# Substitutions in a nanobody directed at a HicB-like antitoxin protein

The target was a Chloroflexota protein containing a HicB-like antitoxin domain, and the sequence used may represent only one domain.

Target sequence: MRRIIIHRSDPDEEVPYWVECPSLGIASMGESIDDAIRMIREAIALHIEDLIAHGEPVPPPDSASIPAEQSLVVDA

Starting nanobody (VHH): EVQLVESGGGLVQAGGSLRLFCAASGFTVSSNYMAWLRQAPGKRREWVALINPPGLTQYAKSVKDRFTISRDNAKNTVSLQMNSLKPEDTAIYFCAKVDMGSGFRYDSWGQGTQVTVSS

Predicted starting complex, target first:
Amino acid sequence: MRRIIIHRSDPDEEVPYWVECPSLGIASMGESIDDAIRMIREAIALHIEDLIAHGEPVPPPDSASIPAEQSLVVDA
Amino acid sequence: EVQLVESGGGLVQAGGSLRLFCAASGFTVSSNYMAWLRQAPGKRREWVALINPPGLTQYAKSVKDRFTISRDNAKNTVSLQMNSLKPEDTAIYFCAKVDMGSGFRYDSWGQGTQVTVSS
Repeated sequence: MRRIIIHRSDPDEEVPYWVECPSLGIASMGESIDDAIRMIREAIALHIEDLIAHGEPVPPPDSASIPAEQSLVVDA
Repeated sequence: EVQLVESGGGLVQAGGSLRLFCAASGFTVSSNYMAWLRQAPGKRREWVALINPPGLTQYAKSVKDRFTISRDNAKNTVSLQMNSLKPEDTAIYFCAKVDMGSGFRYDSWGQGTQVTVSS
């Protein structure tokens, strides 16, 4: 369970939304809010698999301080 | 100095394939989010593909399963393999570096390489 922050991009950016997972330090983007959520969930899962495969610690879900009103929780 | 130089563009028939290359200097591609963007005449630049430092790849819906982004860390290059090309893929293609410090914004890109897909 990890918190994500979905941002609406500026009007002149190439994708309408970008999204970050601060506890893992990764980001992605999407053409819609649903697309951005799907993309960051995929990125979270693969990043965790990569950390485990390389014997690196997986940061806890709350390892970054994020205001609850600015975030969503995803199961990945 | 950060520089990005795209190459490999050209004229290809619909259904064909093409591989683009991006040579980077002044920074390490494996330490950065790298992307391919494209811009058709009279349209805004749009995102195509992304590769992040661990090597995870993600694609725009319009190109998923047809395009593959990859990189060669030893040569400090990024590539885009484009299969099953369609006339709507006609555009100038840009290799871009993402600035994560400013909220996932592209801060550098090359001159671009022209891809033209004829029907």

Residues are numbered sequentially along each chain, without an antibody numbering scheme. The site on the target comprised strands bearing Trp18 and Gly25 to Met29, a helical face from Arg38 to Asp50, and an acidic loop containing Asp10, Glu13 and Glu14. The nanobody's CDR1 met the strands, CDR2 lay mainly along the helix, and CDR3 spanned the strands and loop.

All structures and outcomes described here were computed, by predicting each complex and assessing its interface, and none was measured. Each design was compared with the best so far, called the reference, and every substitution was in the nanobody.

## Design 1: Pro54His

Pro54 in CDR2 rested against target His47. With histidine in its place, the design ranked higher and became the reference. The partner was still His47, which the larger, flat imidazole ring may have covered more effectively.

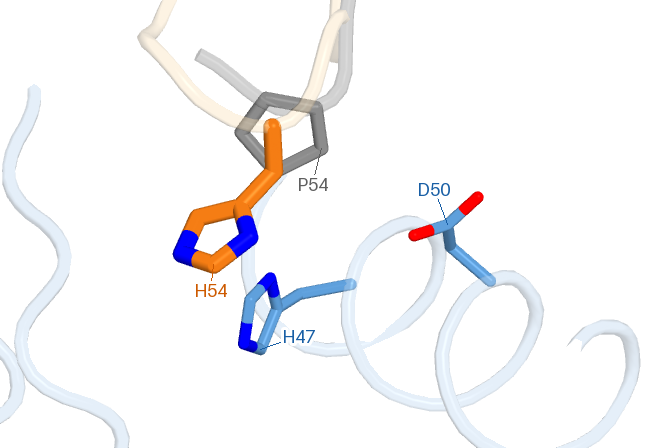
Pro54His beside target His47 and Asp50, with the old side chain in gray, the new one in orange and target residues in blue. Dashes in these pictures mark polar contacts in a single prediction; the description keeps to bonds found in a majority of the models.

## Design 2: Tyr106Phe

Tyr106 in CDR3 lay against target Glu14. The phenylalanine variant was predicted to bind better and was carried forward. Its ring reached target Met29 as well as Glu14, suggesting that removing the hydroxyl eased its approach to a nonpolar neighbor.

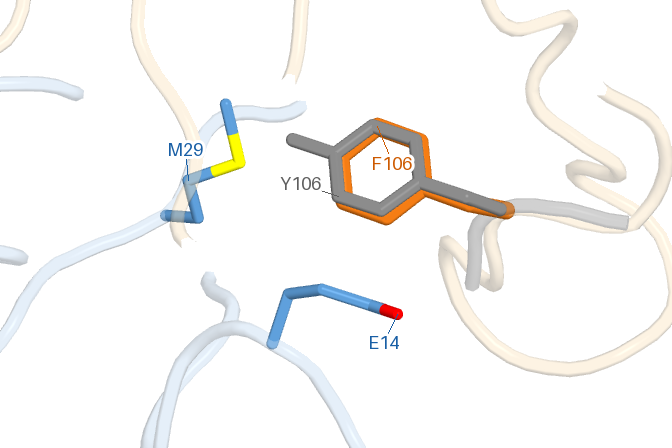
Tyr106Phe with target Glu14 and Met29.

## Design 3: Tyr33Phe

Tyr33 in CDR1 formed a hydrogen bond to the backbone of target Ala27. Phenylalanine here ranked far lower, so tyrosine stayed. The ring touched Ala27 but had no hydroxyl to bond with it, and packing was apparently a poor replacement.

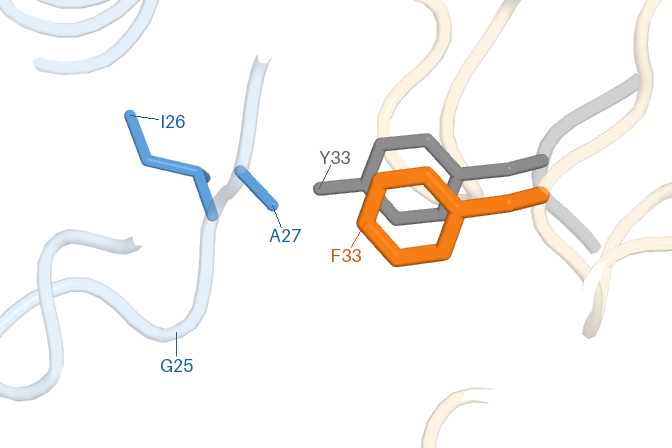
Tyr33Phe with target Gly25, Ile26 and Ala27.

## Design 4: Phe104Val

Phe104 in CDR3 covered target Trp18, Ala27, Ser28 and Met29. Substituting valine worsened predicted binding, and the reference stood. The smaller side chain reached only Trp18 and Met29. Nanobody Met100 gained contact with target Ala27 and Met29, but probably could not make up for the missing ring.

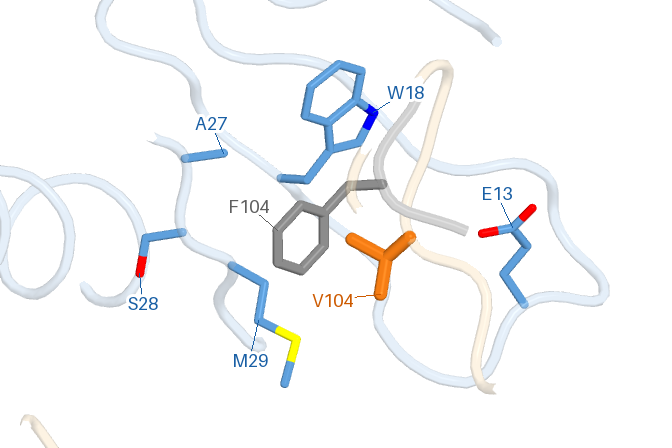
Phe104Val with target Trp18, Ala27, Ser28 and Met29.

## Design 5: Thr57Pro, Met100Phe and Phe104Met

Thr57 in CDR2 had no consistent target contact. In CDR3, Met100 grazed target Ala27, while Phe104 covered the strands. Together, the substitutions ranked higher, and all three entered the reference.

Phe100 now lay on target Trp18, Ala27 and Ser28, Met104 met target Val15 and Trp18, and Pro57 brushed target Leu46. The ring at position 100 seemed to inherit the role of the one at 104, although this design could not assign credit to any single change.

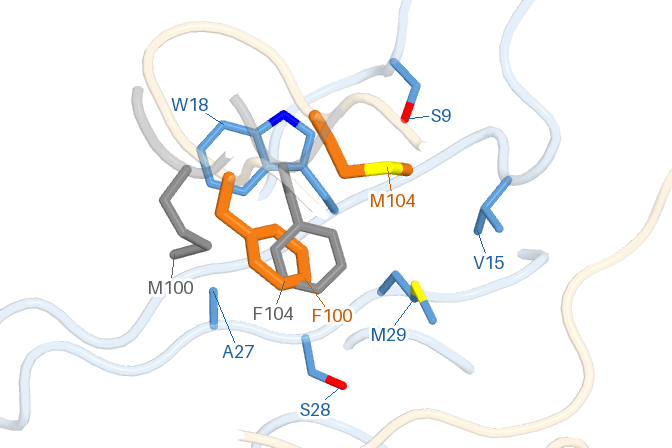
Met100Phe and Phe104Met with target Val15, Trp18 and Ala27 to Met29.

## Design 6: His54Pro, Met104Phe and Phe106Tyr

Three positions reverted to their starting residues. His54 had touched target His47, Met104 target Val15 and Trp18, and Phe106 target Glu14, Val15 and Met29. The combination was predicted to bind far worse and was discarded.

Pro54 only skimmed the helix, and Tyr106 retained just target Glu14. Phe104 returned to the strands while nanobody Phe100 lost target Ser28. Undoing two earlier gains probably contributed, and the rings at 100 and 104 may also have competed for space.

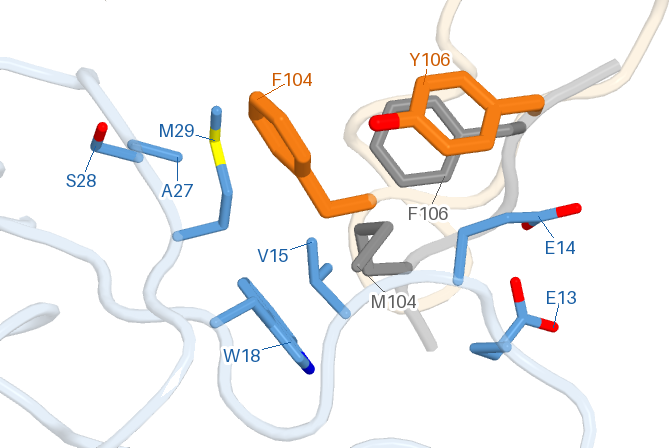
Met104Phe and Phe106Tyr with target Glu14, Val15, Trp18 and Ala27 to Met29.

## Design 7: Leu50Trp

Leu50 in CDR2 contacted target Met29. Tryptophan raised the ranking and was adopted. Its broad indole extended across target Ala27, Ser28 and Met29, and this coverage plausibly outweighed the loss of some nanobody packing elsewhere, including on target Val15.

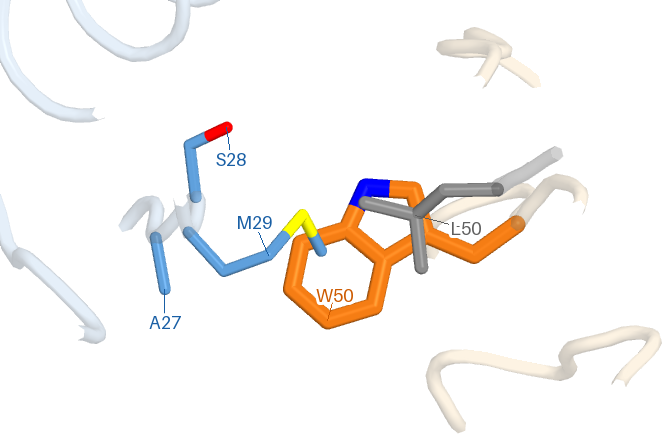
Leu50Trp with target Ala27, Ser28 and Met29.

## Design 8: Arg105Lys

In the reference, Arg105 of CDR3 leaned on target Glu13. Lysine left the ranking essentially unchanged, and arginine was retained. Lys105 formed salt bridges with target Asp10 and Glu13, but either positive side chain may suit this acidic loop about equally.

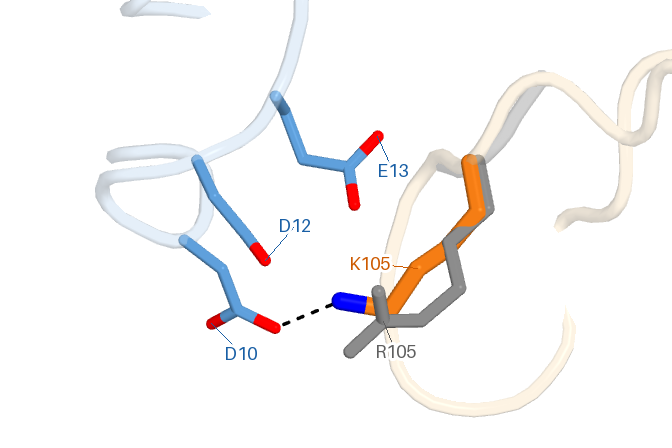
Arg105Lys with target Asp10, Asp12 and Glu13.

## Design 9: Gln58His

Gln58 in CDR2 hydrogen-bonded to target Ser28, Glu42 and the Met39 backbone, and packed against target Met39 and Ala43. Predicted binding was far worse with histidine, which was rejected.

The nanobody shifted on the target. His58 still touched Met39 but bonded to target Asp35 instead, and framework Trp47 lost target Met29 and Met39. The rigid imidazole probably could not reproduce the way glutamine's amide linked strand and helix.

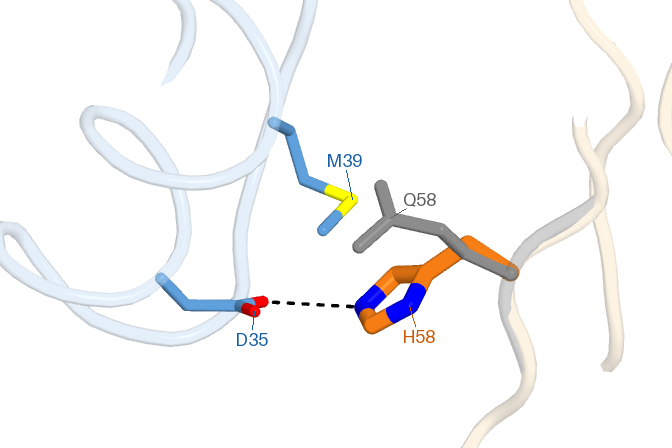
Gln58His with target Asp35 and Met39, the old nanobody superimposed on the new pose.

## Design 10: Asn52Asp

Asn52 in CDR2 made marginal contact with target Ile26. The aspartate design ranked about level with the reference and was not adopted. Asp52 gained a hydrogen bond to target His47, whose value may have been offset by the cost of displacing water from a charged group.

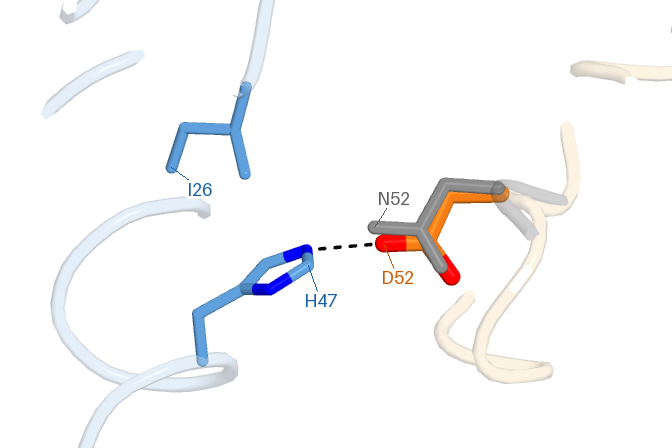
Asn52Asp with target Ile26 and His47.

## Design 11: Pro53Thr

Pro53 in CDR2 had no stable partner on the target. Threonine made little difference to predicted binding, so the reference was kept. The new side chain likewise found no partner, which probably explains the tolerance.

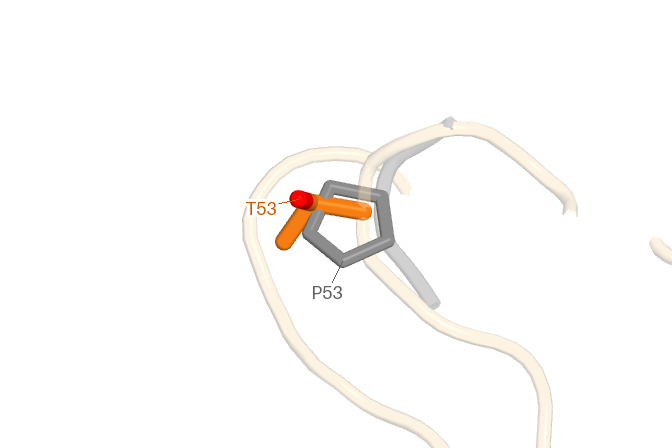
Pro53Thr, with no target residue near enough to be drawn.

## Design 12: Trp50Leu, Pro53Thr, His54Pro and Met104Val

Trp50 had covered target Ala27 to Met29, His54 target His47, and Met104 target Trp18, while Pro53 had no lasting contact. This design ranked far lower and was set aside.

Leu50 reached only target Met29, Pro54 scarcely met the helix, and Thr53 remained unengaged. Val104 touched target Val15, Trp18 and Met29. Reversing the gains at positions 50 and 54 was a likely cause, though the effects were not separated.

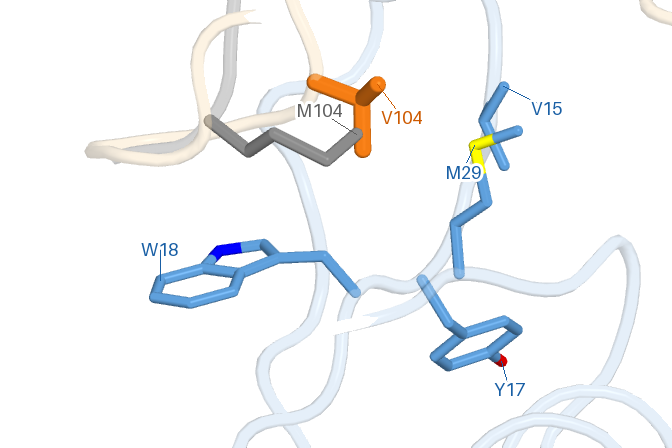
Met104Val with target Val15, Tyr17, Trp18 and Met29.

## Design 13: Tyr59Phe

Tyr59 in CDR2 lightly brushed target Met39. With phenylalanine the design was predicted to bind about as well, and tyrosine remained. The contact was just as faint, suggesting that the hydroxyl mattered little here.

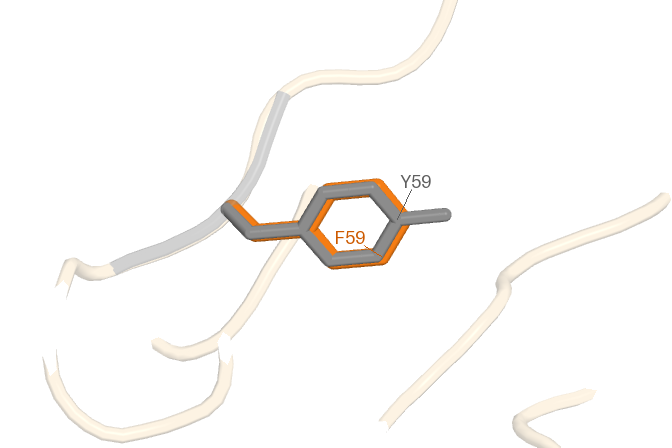
Tyr59Phe, with no target residue close enough to show.

## Design 14: Phe100Met

Phe100 sat against target Trp18 and Ala27. Restoring methionine lowered the ranking sharply, so phenylalanine was kept. Met100 hardly reached Ala27. Neither position 100 nor 104 now carried a ring, and the result supported the inference that this patch favors an aromatic partner.

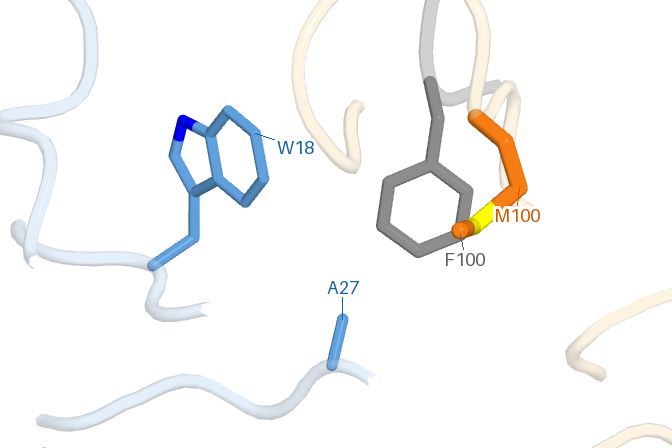
Phe100Met with target Trp18 and Ala27.

## Design 15: Asn52Asp, Pro53Thr, Gly101Ser and Asp107Leu

Asn52 grazed target Ile26, whereas Pro53 and the CDR3 residues Gly101 and Asp107 made no persistent contact. The combined design was predicted to bind better and became the reference.

None of the new residues consistently touched the target, so contacts did not explain the gain. Asn52Asp and Pro53Thr had each been neutral alone, which pointed to the CDR3 changes or to a joint effect.

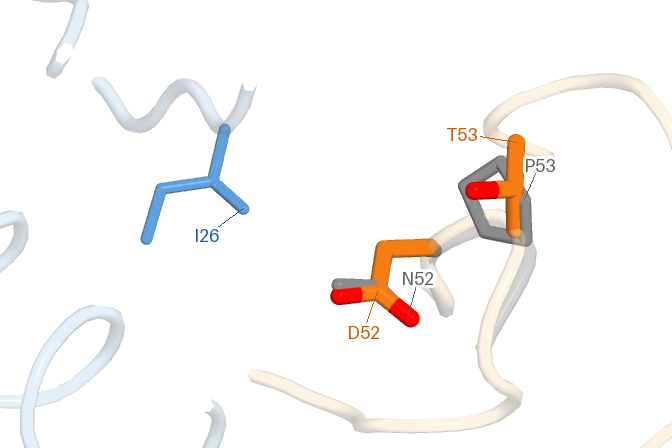
Asn52Asp and Pro53Thr with target Ile26.

## Design 16: Tyr33Phe

In the updated reference, Tyr33 still bonded to the backbone of target Ala27. Phenylalanine again ranked far lower and was dropped. It packed against target Ile26 and Ala27 without the hydrogen bond, and nanobody Gln58 lost its contacts with target Glu42 and Ala43. The hydroxyl may therefore help align the wider interface.

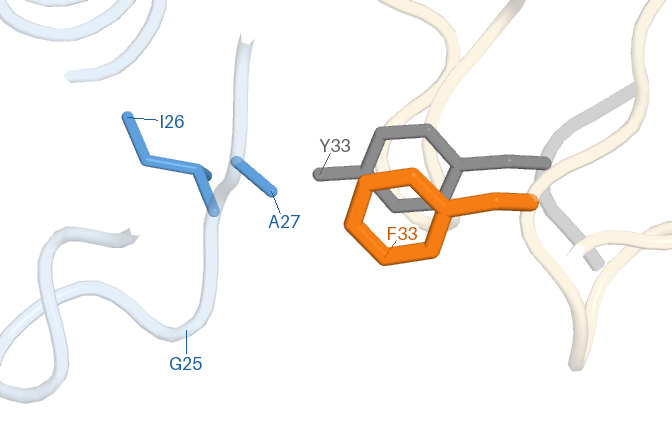
Tyr33Phe beside target Gly25, Ile26 and Ala27.

## Design 17: Tyr33Leu

The same tyrosine, bonded to target Ala27, was next replaced by leucine. Predicted binding became far worse, leaving the reference in place. Leu33 made only glancing contact with Ala27, and nanobody Trp50 lost that partner. Like phenylalanine, leucine has no hydrogen-bonding side chain, which was probably their shared shortcoming.

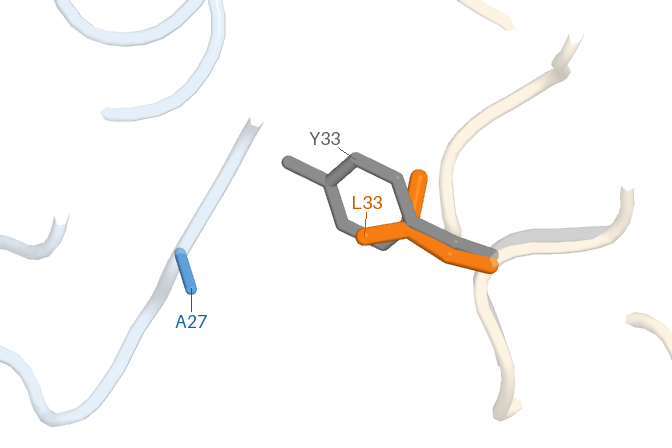
Tyr33Leu with target Ala27, the old nanobody superimposed on the new pose.

## Design 18: Leu56Lys, Arg105Lys and Phe106Tyr

Leu56 in CDR2 lay along target Leu46, His47 and Asp50. Arg105 formed salt bridges with target Asp10 and Glu13, and Phe106 touched target Glu14. The design ranked far below the reference and was not kept.

The complex could not be modelled with confidence, so its contacts were unknown. Lys105 had been neutral earlier and Tyr106 less favorable than phenylalanine. A charge near target Leu46 may have added to the penalty, but Leu56Lys was never tested alone.

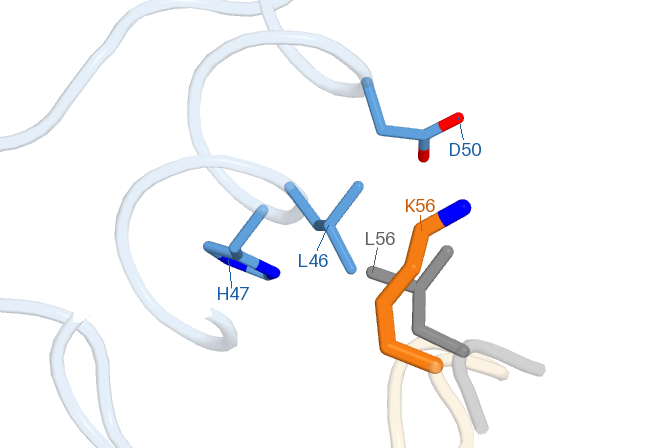
Leu56Lys with target Leu46, His47 and Asp50.

## The final design

Design 15 was the best overall, ranking far higher than the start with a confidently predicted interface. It carried Leu50Trp, Asn52Asp, Pro53Thr, Pro54His, Thr57Pro, Met100Phe, Gly101Ser, Phe104Met, Tyr106Phe and Asp107Leu.

Final sequence: EVQLVESGGGLVQAGGSLRLFCAASGFTVSSNYMAWLRQAPGKRREWVAWIDTHGLPQYAKSVKDRFTISRDNAKNTVSLQMNSLKPEDTAIYFCAKVDFSSGMRFLSWGQGTQVTVSS

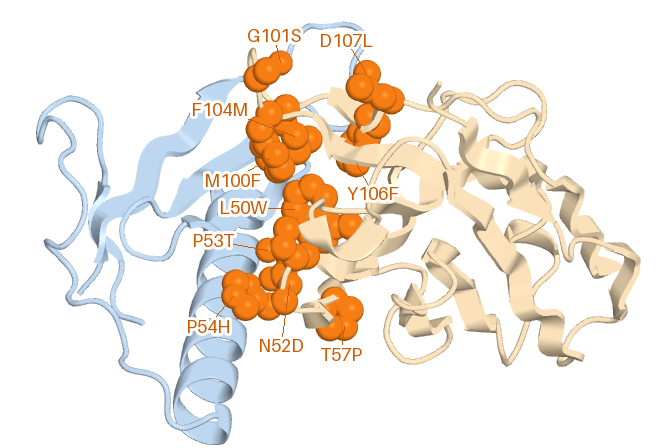
The final complex, with the target in pale blue, the nanobody in pale orange and side chains that differ from the start as orange spheres.

## What this target wants from a binder

The predictions favored two precise polar anchors on the nanobody: Tyr33, bonded to the backbone of target Ala27, and Gln58, linking target Ser28 to Met39 and Glu42. They also favored aromatic cover for the strands, with Trp50 over target Ala27 to Met29 and Phe100 against target Trp18, accompanied by a flexible Met104.

Along the target helix, nanobody position 54 did better as histidine than as proline, and the best design retained nonpolar packing from Trp47 and Leu56. At the acidic loop, position 106 preferred phenylalanine to tyrosine, while 105 accepted arginine or lysine. The single substitutions tried at 52, 53 and 59 were tolerated.

The predictions disfavored removing the Tyr33 hydroxyl, exchanging Gln58 for histidine, or leaving both 100 and 104 without an aromatic ring. Less certainly, they also argued against lysine at position 56.